YjbR protein and a nanobody binder: replacements at the interface, trial by trial

Target: YjbR protein from Actinomycetes (the sequence may be one domain of it): MTLEEVVRYVESLPHVKRKGTEAQPAWYVHDRLVVRQQDSQTLVIRVPLSRRESLLEEYPDTFGVPPRMEAHHKVEAYLEQAEPQAVRTAIDLAWEMQCRTSGSP
Starting nanobody, 118 residues: EVQLQESGGGLVQAGGSLRLSCAASGSTEDIHIWGWYRQAPGKQREVVAVILSSGGTDYVDSVKGRFTISRDNAKNTVYLQMNSLKPEDTAVYYCNVRIFSYEVYEEWGKGTLVTVSS

Predicted starting complex, target first:
Amino acid sequence: MTLEEVVRYVESLPHVKRKGTEAQPAWYVHDRLVVRQQDSQTLVIRVPLSRRESLLEEYPDTFGVPPRMEAHHKVEAYLEQAEPQAVRTAIDLAWEMQCRTSGSP
Amino acid sequence: EVQLQESGGGLVQAGGSLRLSCAASGSTEDIHIWGWYRQAPGKQREVVAVILSSGGTDYVDSVKGRFTISRDNAKNTVYLQMNSLKPEDTAVYYCNVRIFSYEVYEEWGKGTLVTVSS
């Protein structure tokens, strides 16, 4: 999967704003991170913990969770070997999580 | 190609309710996002509510708790239930769909006018 395909998809989602640098863009909804580029071939996606294990099991070549991320609502996605549908699903889950947590008091 | 038809707009007093409908026809299988947008006189078009094919929803803060987006997949129709209407809700309301297939593109309805009198 290419970064260009990721950009087209995430920027098609409502309320999404691009931040960060040109070399390391990040996408936010309601000032909360949905996905960011970690390096040229790796994304970090804010997936809810309740869905993370099933994504890792279903798409073991697409996603990983290094030890530093185990306690966080995150996965790494490895674009060179990623299933595009898996990445889109993770981005949708991230968007939905961040939209739900944006409730104002 | 997708065609959109809005209905349900009209004149209502403050505190009243309206239900907008948007029926989609044509090649609707690739619709990923359904949305309601509005444009008040002298303002830019703004998003009101969206619903993803996954079921996720979001609303602009000014309508949270008052408006509900829903869809009926069997009828290819999305609804906007608008309760506790305020004069500030006066606008032309547009249905929008975002289609994610080979390319990402949008289709817009022609709009339906909602007028809320004080």

The structures and binding outcomes described here, however reasonable they look, were all computed and none was measured. Residues are numbered sequentially along each chain.

1. Trial 1 made the replacement V104L in CDR3 of the starting design, which served as the first template (the best design so far). V104 made only slight contact with the target's R8 and S12, both on a helix. The complex formed by the target and the binder bearing V104L is predicted to be looser than with the template, so V104 stayed. The model gave no reliable placement for L104. Leucine is only a little larger than valine and just as greasy, so the contacts don't explain the drop.

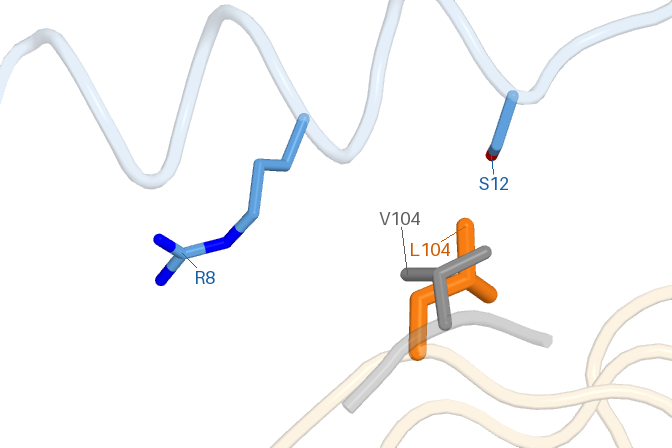
Close-up of V104L near target residues R8 and S12, with the old side chain in gray, the new one in orange and the target's residues in blue. These views use one predicted model apiece and draw its polar contacts as dashes; the discussion ignores those that don't recur across predictions.

2. Trial 2 combined S53R, S54T and V104L on the same template. The binder's S53 and S54, neighbors in CDR2, had no steady contact with the target, while V104 lightly touched R8 and S12. Incorporating S53R + S54T + V104L is predicted to reduce affinity, and the template was kept. None of the new side chains could be placed with confidence. V104L had also fared worse alone, but this trial can't show how much each replacement contributed.

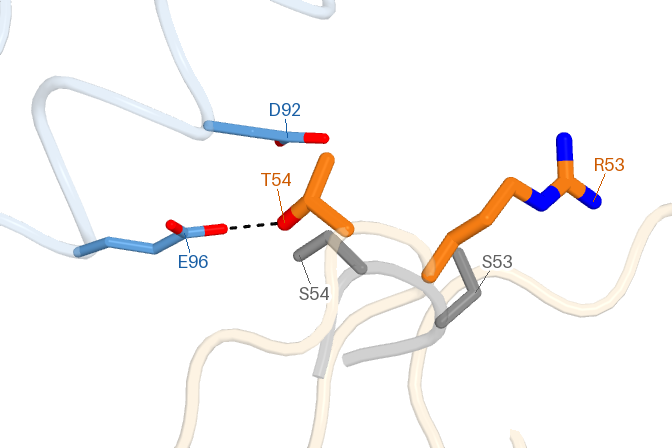
Close-up of S53R and S54T near target residues D92 and E96.

3. Trial 3 combined T57I and D58Y in CDR2 with Y102G in CDR3. T57 brushed the target's W95 and C99. D58 hydrogen-bonded to H15 and H30 and packed against H15, W95 and C99. Y102 had no steady contact. T57I + D58Y + Y102G yields a binder that, compared to the template, is predicted to grip the target more firmly, and all three replacements were carried forward. Y58 kept the hydrogen bond to H15 and the packing on H15 and W95, but the bond to H30 was gone. I57 had no steady contact, and G102 just touched R8. Elsewhere, S54 now hydrogen-bonded to D92 and V104 packed on R8, while V50 lost its packing on W95. A likely contributor is tyrosine's aromatic ring, which suits W95 and H15 better than a small acid does, though the three changes were not separated.

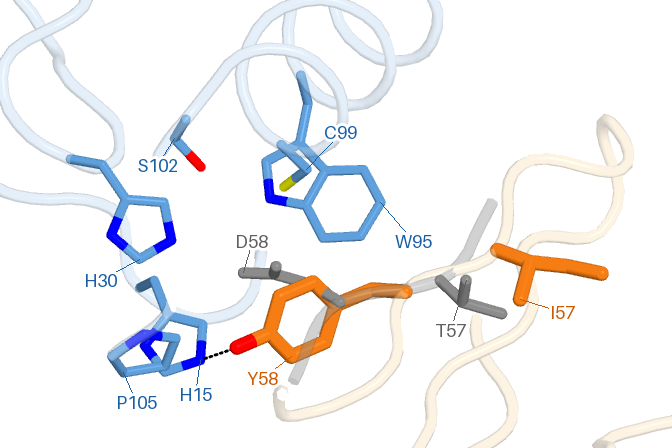
Close-up of T57I and D58Y near target residues H15, H30, W95, C99, S102 and P105.

4. Trial 4 made the single replacement H32N in CDR1 of the new template. H32 packed on the target's Y9 and hydrogen-bonded to Y9 and D92. As a result of H32N, affinity toward the target is predicted to be lost, and H32 stayed. N32 had no dependable modelled position. Asparagine is smaller and has no ring, so it may not have made up for the histidine's hydrogen bonds and packing on this template.

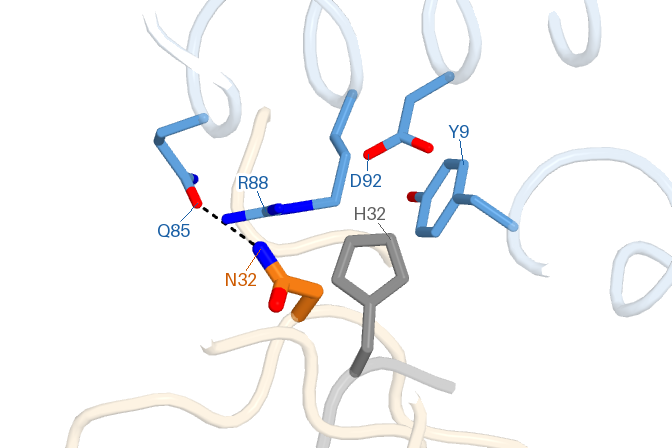
Close-up of H32N near target residues Y9, Q85, R88 and D92.

5. Trial 5 combined S54D and Y58H in CDR2 with E103R in CDR3. S54 hydrogen-bonded to the target's D92, Y58 hydrogen-bonded to H15 and packed on H15 and W95, and E103 formed a salt bridge with R8. As a variant of the template, S54D + Y58H + E103R is predicted to be a much weaker binder of the target, and it was dropped. The new contacts could not be modelled reliably. Charge offers a plausible reason: D54 would put an acid near the acidic D92, and R103 would put a positive charge near R8. The share of each change, Y58H included, is unknown.

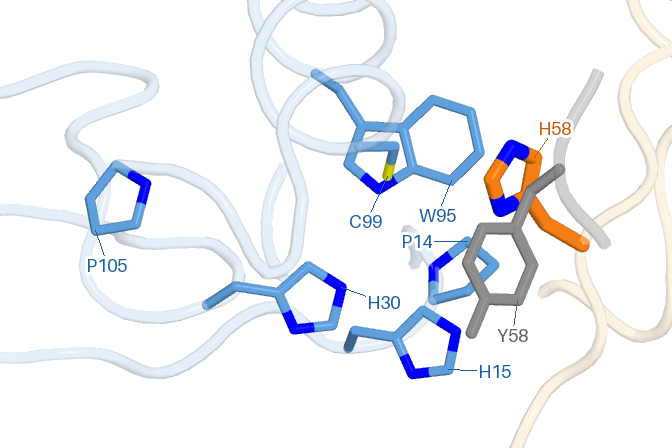
Close-up of Y58H near target residues P14, H15, H30, W95, C99 and P105.

6. Trial 6 combined I33L in CDR1 with L52K in CDR2. I33 lightly touched the target's S12 and L13, and L52 packed on D92 and W95. The complex formed by the target and the binder bearing I33L + L52K is predicted to be much looser than with the template, which therefore stood. Neither new side chain had a trustworthy position. Lysine's charge might have suited D92, but it is a poor substitute for a greasy side chain against W95. That may be the larger problem, though I33L was never tested apart from it.

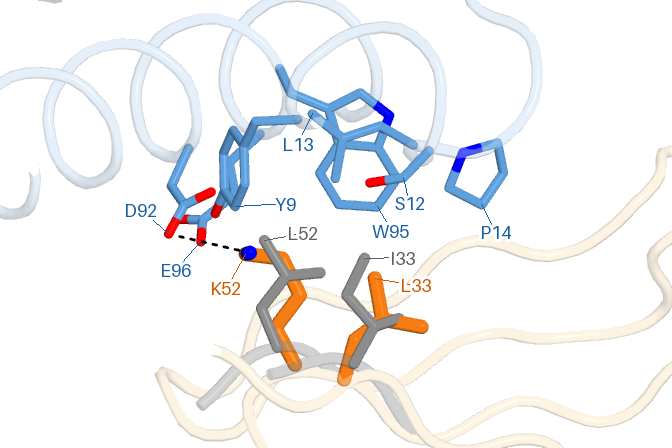
Close-up of I33L and L52K near target residues Y9, S12, L13, P14, D92, W95 and E96.

7. Trial 7 put two tryptophans into CDR2, L52W and G56W. L52 packed on the target's D92 and W95, and G56 made faint contact with E96. Incorporating L52W + G56W is predicted to reduce affinity by a large margin, and neither was carried forward. The model did not settle on a believable arrangement for either ring. Both replacements add a lot of bulk, most of all at the glycine, so crowding is a reasonable guess, but the pair can't be split.

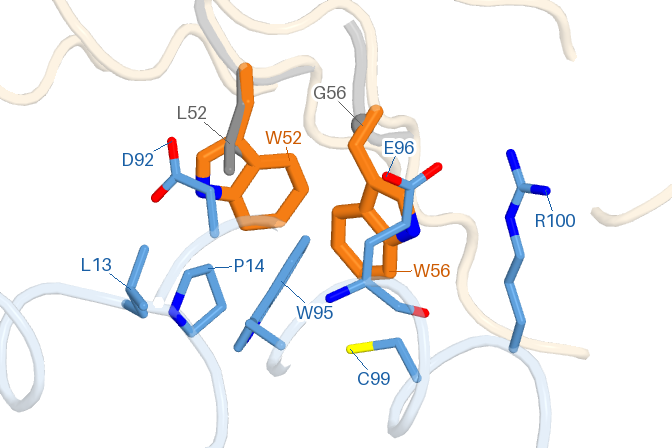
Close-up of L52W and G56W, with the variant laid onto the earlier design's pose, near target residues L13, P14, D92, W95, E96, C99 and R100.

8. Trial 8 combined L52M and Y58H in CDR2 with V104Q in CDR3. L52 packed on the target's D92 and W95, Y58 packed on H15 and W95 and hydrogen-bonded to H15, and V104 packed on R8 and S12. L52M + Y58H + V104Q yields a binder that, compared to the template, is predicted to grip the target less firmly, so the template was unchanged. No firm contacts could be assigned to the new side chains. Histidine offers a smaller ring than tyrosine to H15 and W95, which may have counted against it, but the other two changes could also be responsible.

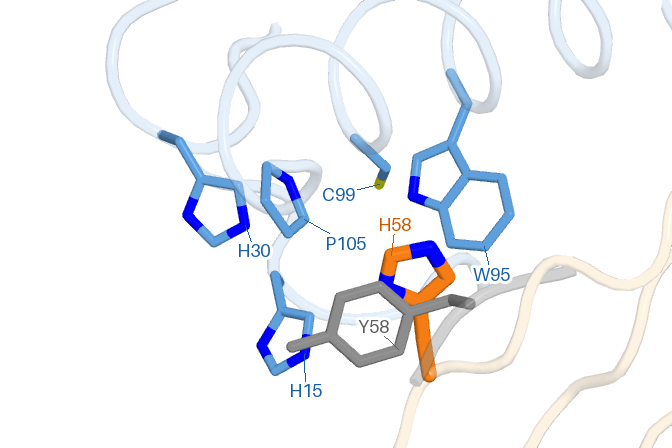
Close-up of Y58H near target residues H15, H30, W95, C99 and P105.

9. Trial 9 combined G56Y and Y58M in CDR2 with F100D in CDR3. G56 barely met the target's E96, Y58 hydrogen-bonded to H15 and packed on H15 and W95, and F100 packed on Y9 and R88. As a result of G56Y + Y58M + F100D, affinity toward the target is predicted to be largely lost, and the template was kept. The new side chains were not placed convincingly. The set removes the aromatic rings at 58 and 100, both of which lay against the target, and that probably hurt. The trial doesn't show which loss mattered more, or what G56Y did.

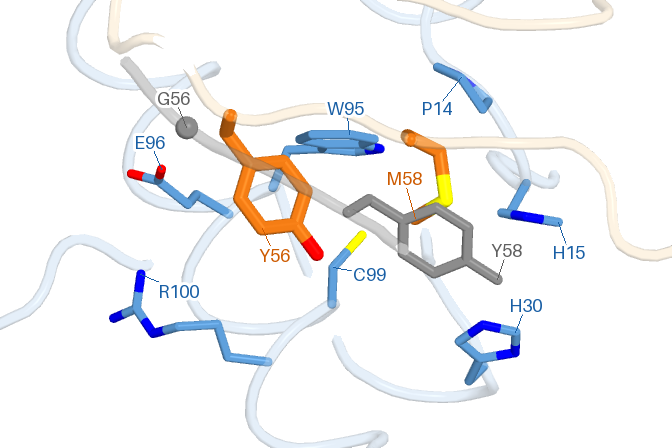
Close-up of G56Y and Y58M near target residues P14, H15, H30, W95, E96, C99 and R100.

10. Trial 10 combined V50M and Y58R, both in CDR2. V50 packed on the target's P14, and Y58 had its hydrogen bond to H15 and its packing on H15 and W95. As a variant of the template, V50M + Y58R is predicted to be a much weaker binder of the target, and it was not kept. The model left both new side chains uncertain. Arginine is charged and lacks tyrosine's aromatic ring, so a poorer fit to W95 is the likelier cause, with V50M's part unresolved.

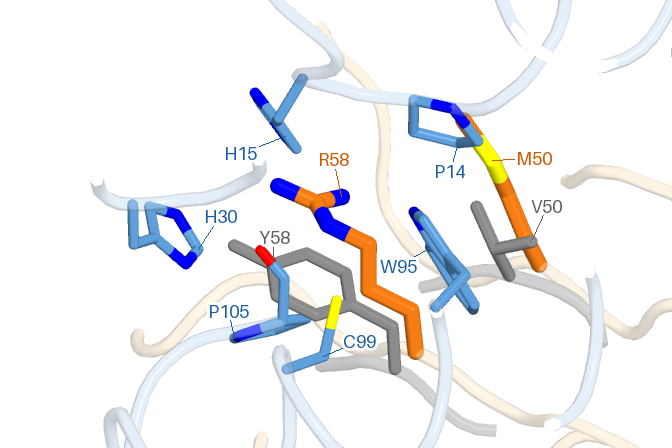
Close-up of V50M and Y58R near target residues P14, H15, H30, W95, C99 and P105.

11. Trial 11 made the single replacement H32Y in CDR1. H32 packed on the target's Y9 and hydrogen-bonded to Y9 and D92. The complex formed by the target and the binder bearing H32Y is predicted to be about as tight as with the template, so H32 was retained. Y32 still packed on Y9 and formed a hydrogen bond to S12 in place of the histidine's bonds, while the binder's R98 lost its packing on S12. These gains and losses may roughly cancel.

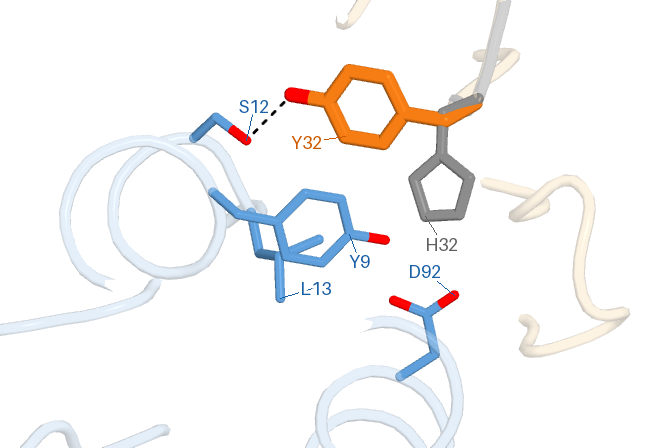
Close-up of H32Y near target residues Y9, S12, L13 and D92.

12. Trial 12 tested Y58K alone. Y58, in CDR2, hydrogen-bonded to the target's H15 and packed on H15 and W95. Incorporating Y58K is predicted to reduce affinity by a large margin, and Y58 stayed. K58 had no settled position in the model. With nothing else altered, the loss belongs to this replacement, and the likely reason is that a flexible, charged chain can't replace an aromatic ring beside W95.

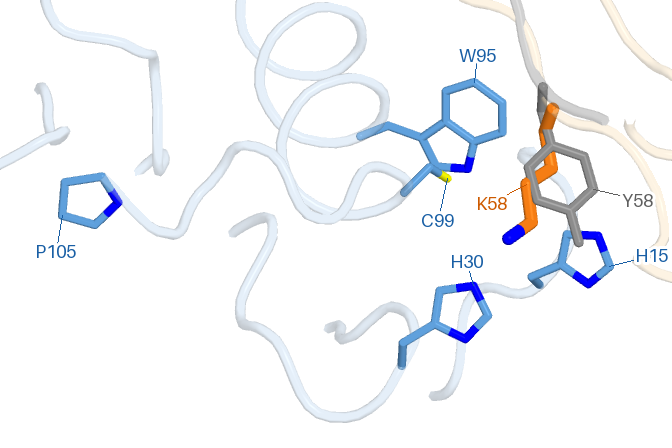
Close-up of Y58K near target residues H15, H30, W95, C99 and P105.

13. Trial 13 combined S53R in CDR2 with R98K in CDR3. S53 had no steady contact, while R98 packed on the target's S12 and hydrogen-bonded to its backbone. S53R + R98K yields a binder that, compared to the template, is predicted to grip the target more firmly, and both were carried forward. R53 lightly touched Q85. K98 kept the packing on S12 but not the hydrogen bond. H32 gave up its hydrogen bonds to Y9 and D92 and packed on R88 as well as Y9, and I33 now packed on Y9 and S12. The better burial of I33 may have helped, but the two replacements can't be credited separately.

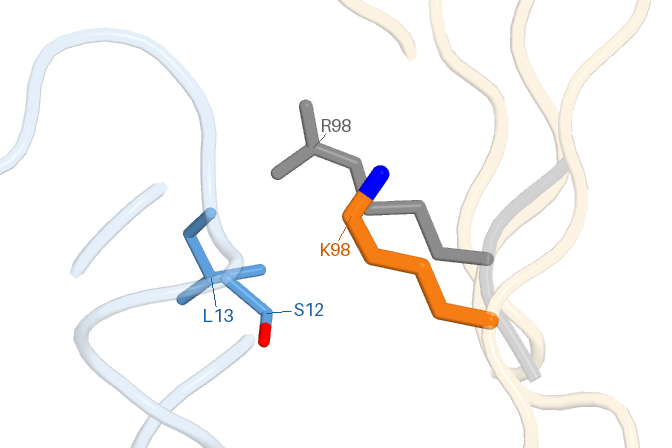
Close-up of R98K near target residues S12 and L13.

14. Trial 14 combined I33V in CDR1 with V104N in CDR3 on this newer template. I33 packed on the target's Y9 and S12, and V104 on R8. As a result of I33V + V104N, affinity toward the target is predicted to be lost, and neither was kept. V33 made only marginal contact with Y9 and L13, and N104 only grazed R8. Valine is smaller than isoleucine and asparagine is less greasy than valine, so weaker packing at both places is a fair explanation, in unknown proportion.

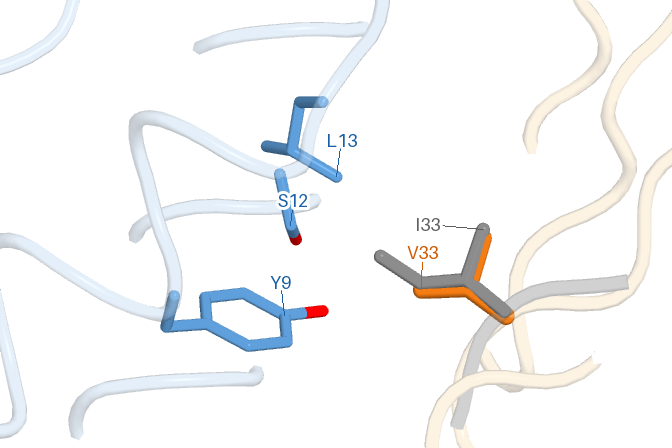
Close-up of I33V near target residues Y9, S12 and L13.

15. Trial 15 returned to H32N, now on the template with R53 and K98. Here H32 packed on the target's Y9 and R88 and no longer had hydrogen bonds to Y9 or D92. As a variant of the template, H32N is predicted to be a much stronger binder of the target, and it was carried forward. N32 packed on Y9 and hydrogen-bonded to Q85. The same replacement had fared worse in trial 4, when the histidine still had hydrogen bonds to lose. On this template, asparagine gained one instead, which may account for the difference.

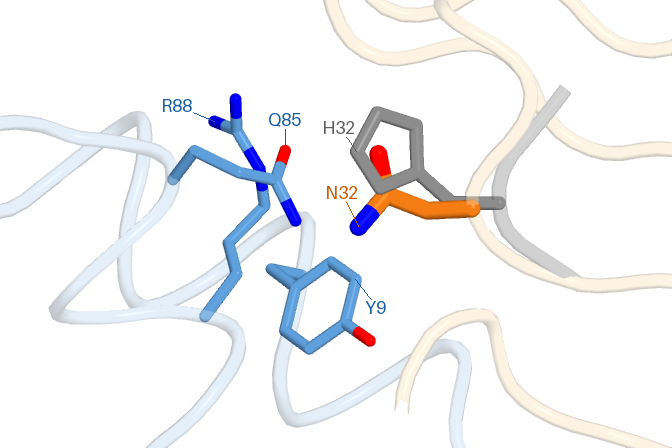
Close-up of H32N near target residues Y9, Q85 and R88.

16. Trial 16 made the single replacement K98L in CDR3. K98 packed on the target's S12. The complex formed by the target and the binder bearing K98L is predicted to be much looser than with the template, so K98 remained. L98 packed on both Y9 and S12, so the contacts alone don't explain the fall. The replacement does remove a positive charge, which may matter in a way the contacts don't show.

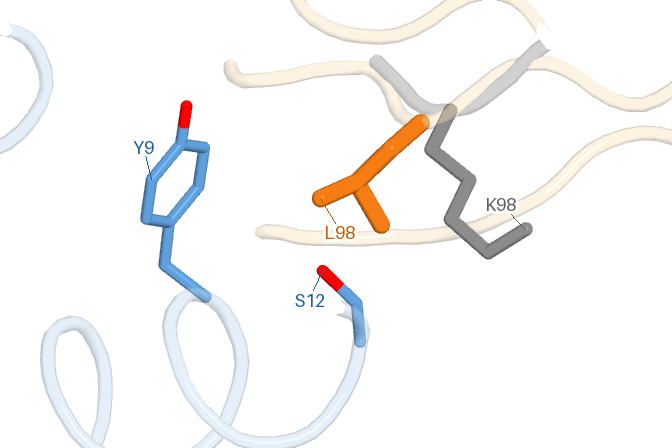
Close-up of K98L near target residues Y9 and S12.

17. Trial 17 tested S54T alone in CDR2. S54 packed on the target's D92 and hydrogen-bonded to it. Incorporating S54T is predicted to boost affinity, and it was carried forward. T54 packed on T89 and D92 and hydrogen-bonded to D92 and E96, while the backbone of the binder's G56 gained a hydrogen bond to E96. Threonine keeps serine's hydroxyl and adds a methyl group, which probably lets it cover more of the helix without losing its polar contact.

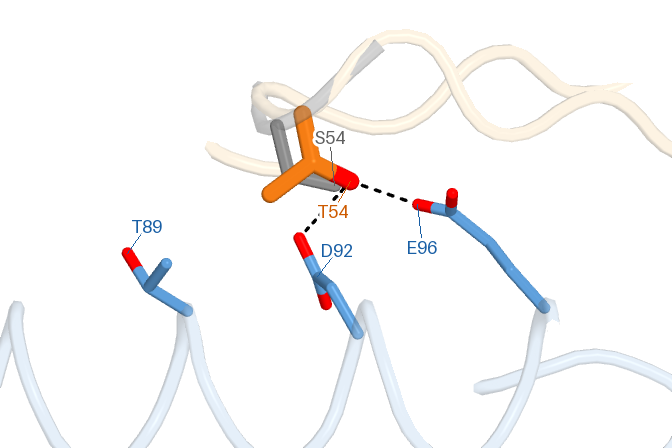
Close-up of S54T near target residues T89, D92 and E96.

18. Trial 18 combined I57T in CDR2 with E103T in CDR3. I57 only skimmed the target's W95, and E103 no longer had a steady contact. I57T + E103T yields a binder that, compared to the template, is predicted to grip the target just as firmly, so the template was left as it was. T57 still only skimmed W95, and T103 lightly touched R8. Neither position was doing much, which fits the flat result.

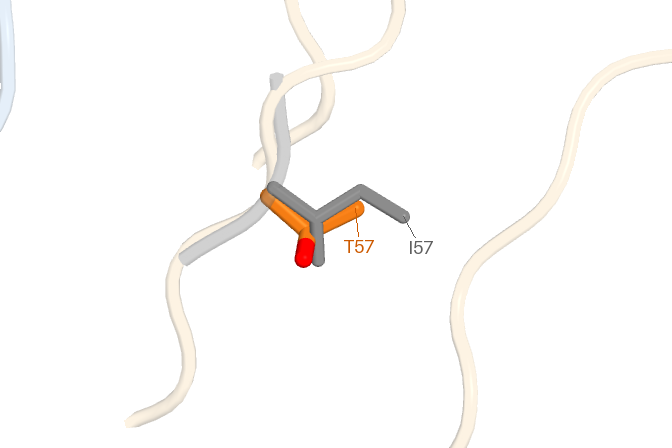
Close-up of I57T, with no target residue close enough to be drawn.

19. Trial 19 combined I57T, E103T and V104L. I57 had slight contact with the target's W95, E103 had none that held, and V104 packed on R8. As a result of I57T + E103T + V104L, affinity toward the target is predicted to be neither gained nor lost, and the template stayed. T57 and T103 made the same faint contacts as in trial 18, and L104 packed on R8 just as V104 had. Leucine seems to be tolerated here, although it fared worse in the starting design.

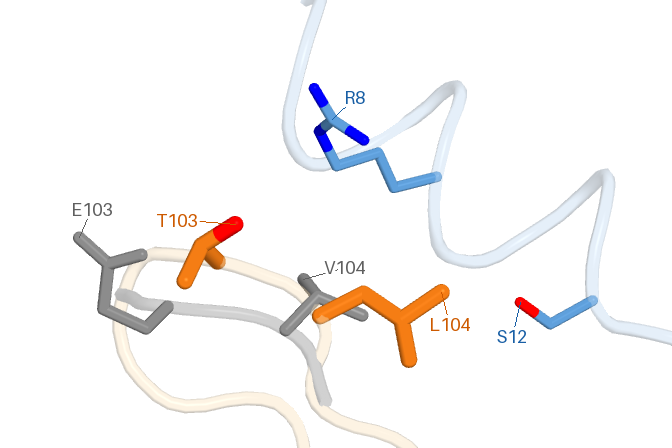
Close-up of E103T and V104L near target residues R8 and S12.

The overall best was the design from trial 17, which carries H32N + S53R + S54T + T57I + D58Y + R98K + Y102G and is predicted to bind far more tightly than the starting design: EVQLQESGGGLVQAGGSLRLSCAASGSTEDINIWGWYRQAPGKQREVVAVILRTGGIYYVDSVKGRFTISRDNAKNTVYLQMNSLKPEDTAVYYCNVKIFSGEVYEEWGKGTLVTVSS

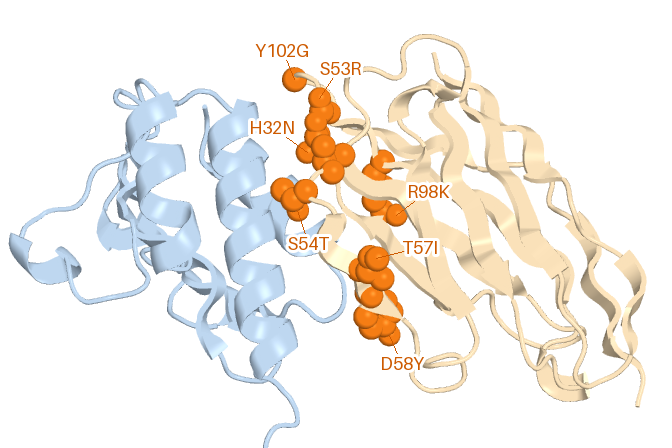
The whole final complex, with the target in pale blue, the binder in pale orange and the side chains that differ from the start as orange spheres.

What this target wants from a binder, as far as the predictions go, is a mix of aromatic, greasy and small polar side chains along its helices and the L13–H15 loop. The clearest case is position 58, where they favor tyrosine, which packs on W95, P14 and H15 and hydrogen-bonds to H15. Lysine alone was much worse there, and histidine, methionine and arginine all appeared in losing combinations. At 54 they favor threonine, a small hydroxyl side chain that can both pack and hydrogen-bond beside D92 and E96. An acid there looks unwise, though aspartate was tried only in company.

At 32, the best choice depended on the surroundings: asparagine was favored only once R53 and K98 were in place. At 98, lysine was strongly favored over leucine, while its merit relative to arginine was never isolated. R53 lies against Q85 in the final model, but its own contribution is likewise unseparated.

The predictions also favor keeping I33 against Y9 and S12, V50 against P14, L52 against L13, D92 and W95, and F100 against Y9 and R88. Every replacement at these positions lost, but always alongside others, so this advice is less certain. Bulk at G56 is best avoided for the same reason and with the same doubt. At 104, a greasy side chain that packs on R8 seems sufficient. Positions 57 and 103 look permissive in the final design, although arginine at 103, facing R8, is a doubtful choice.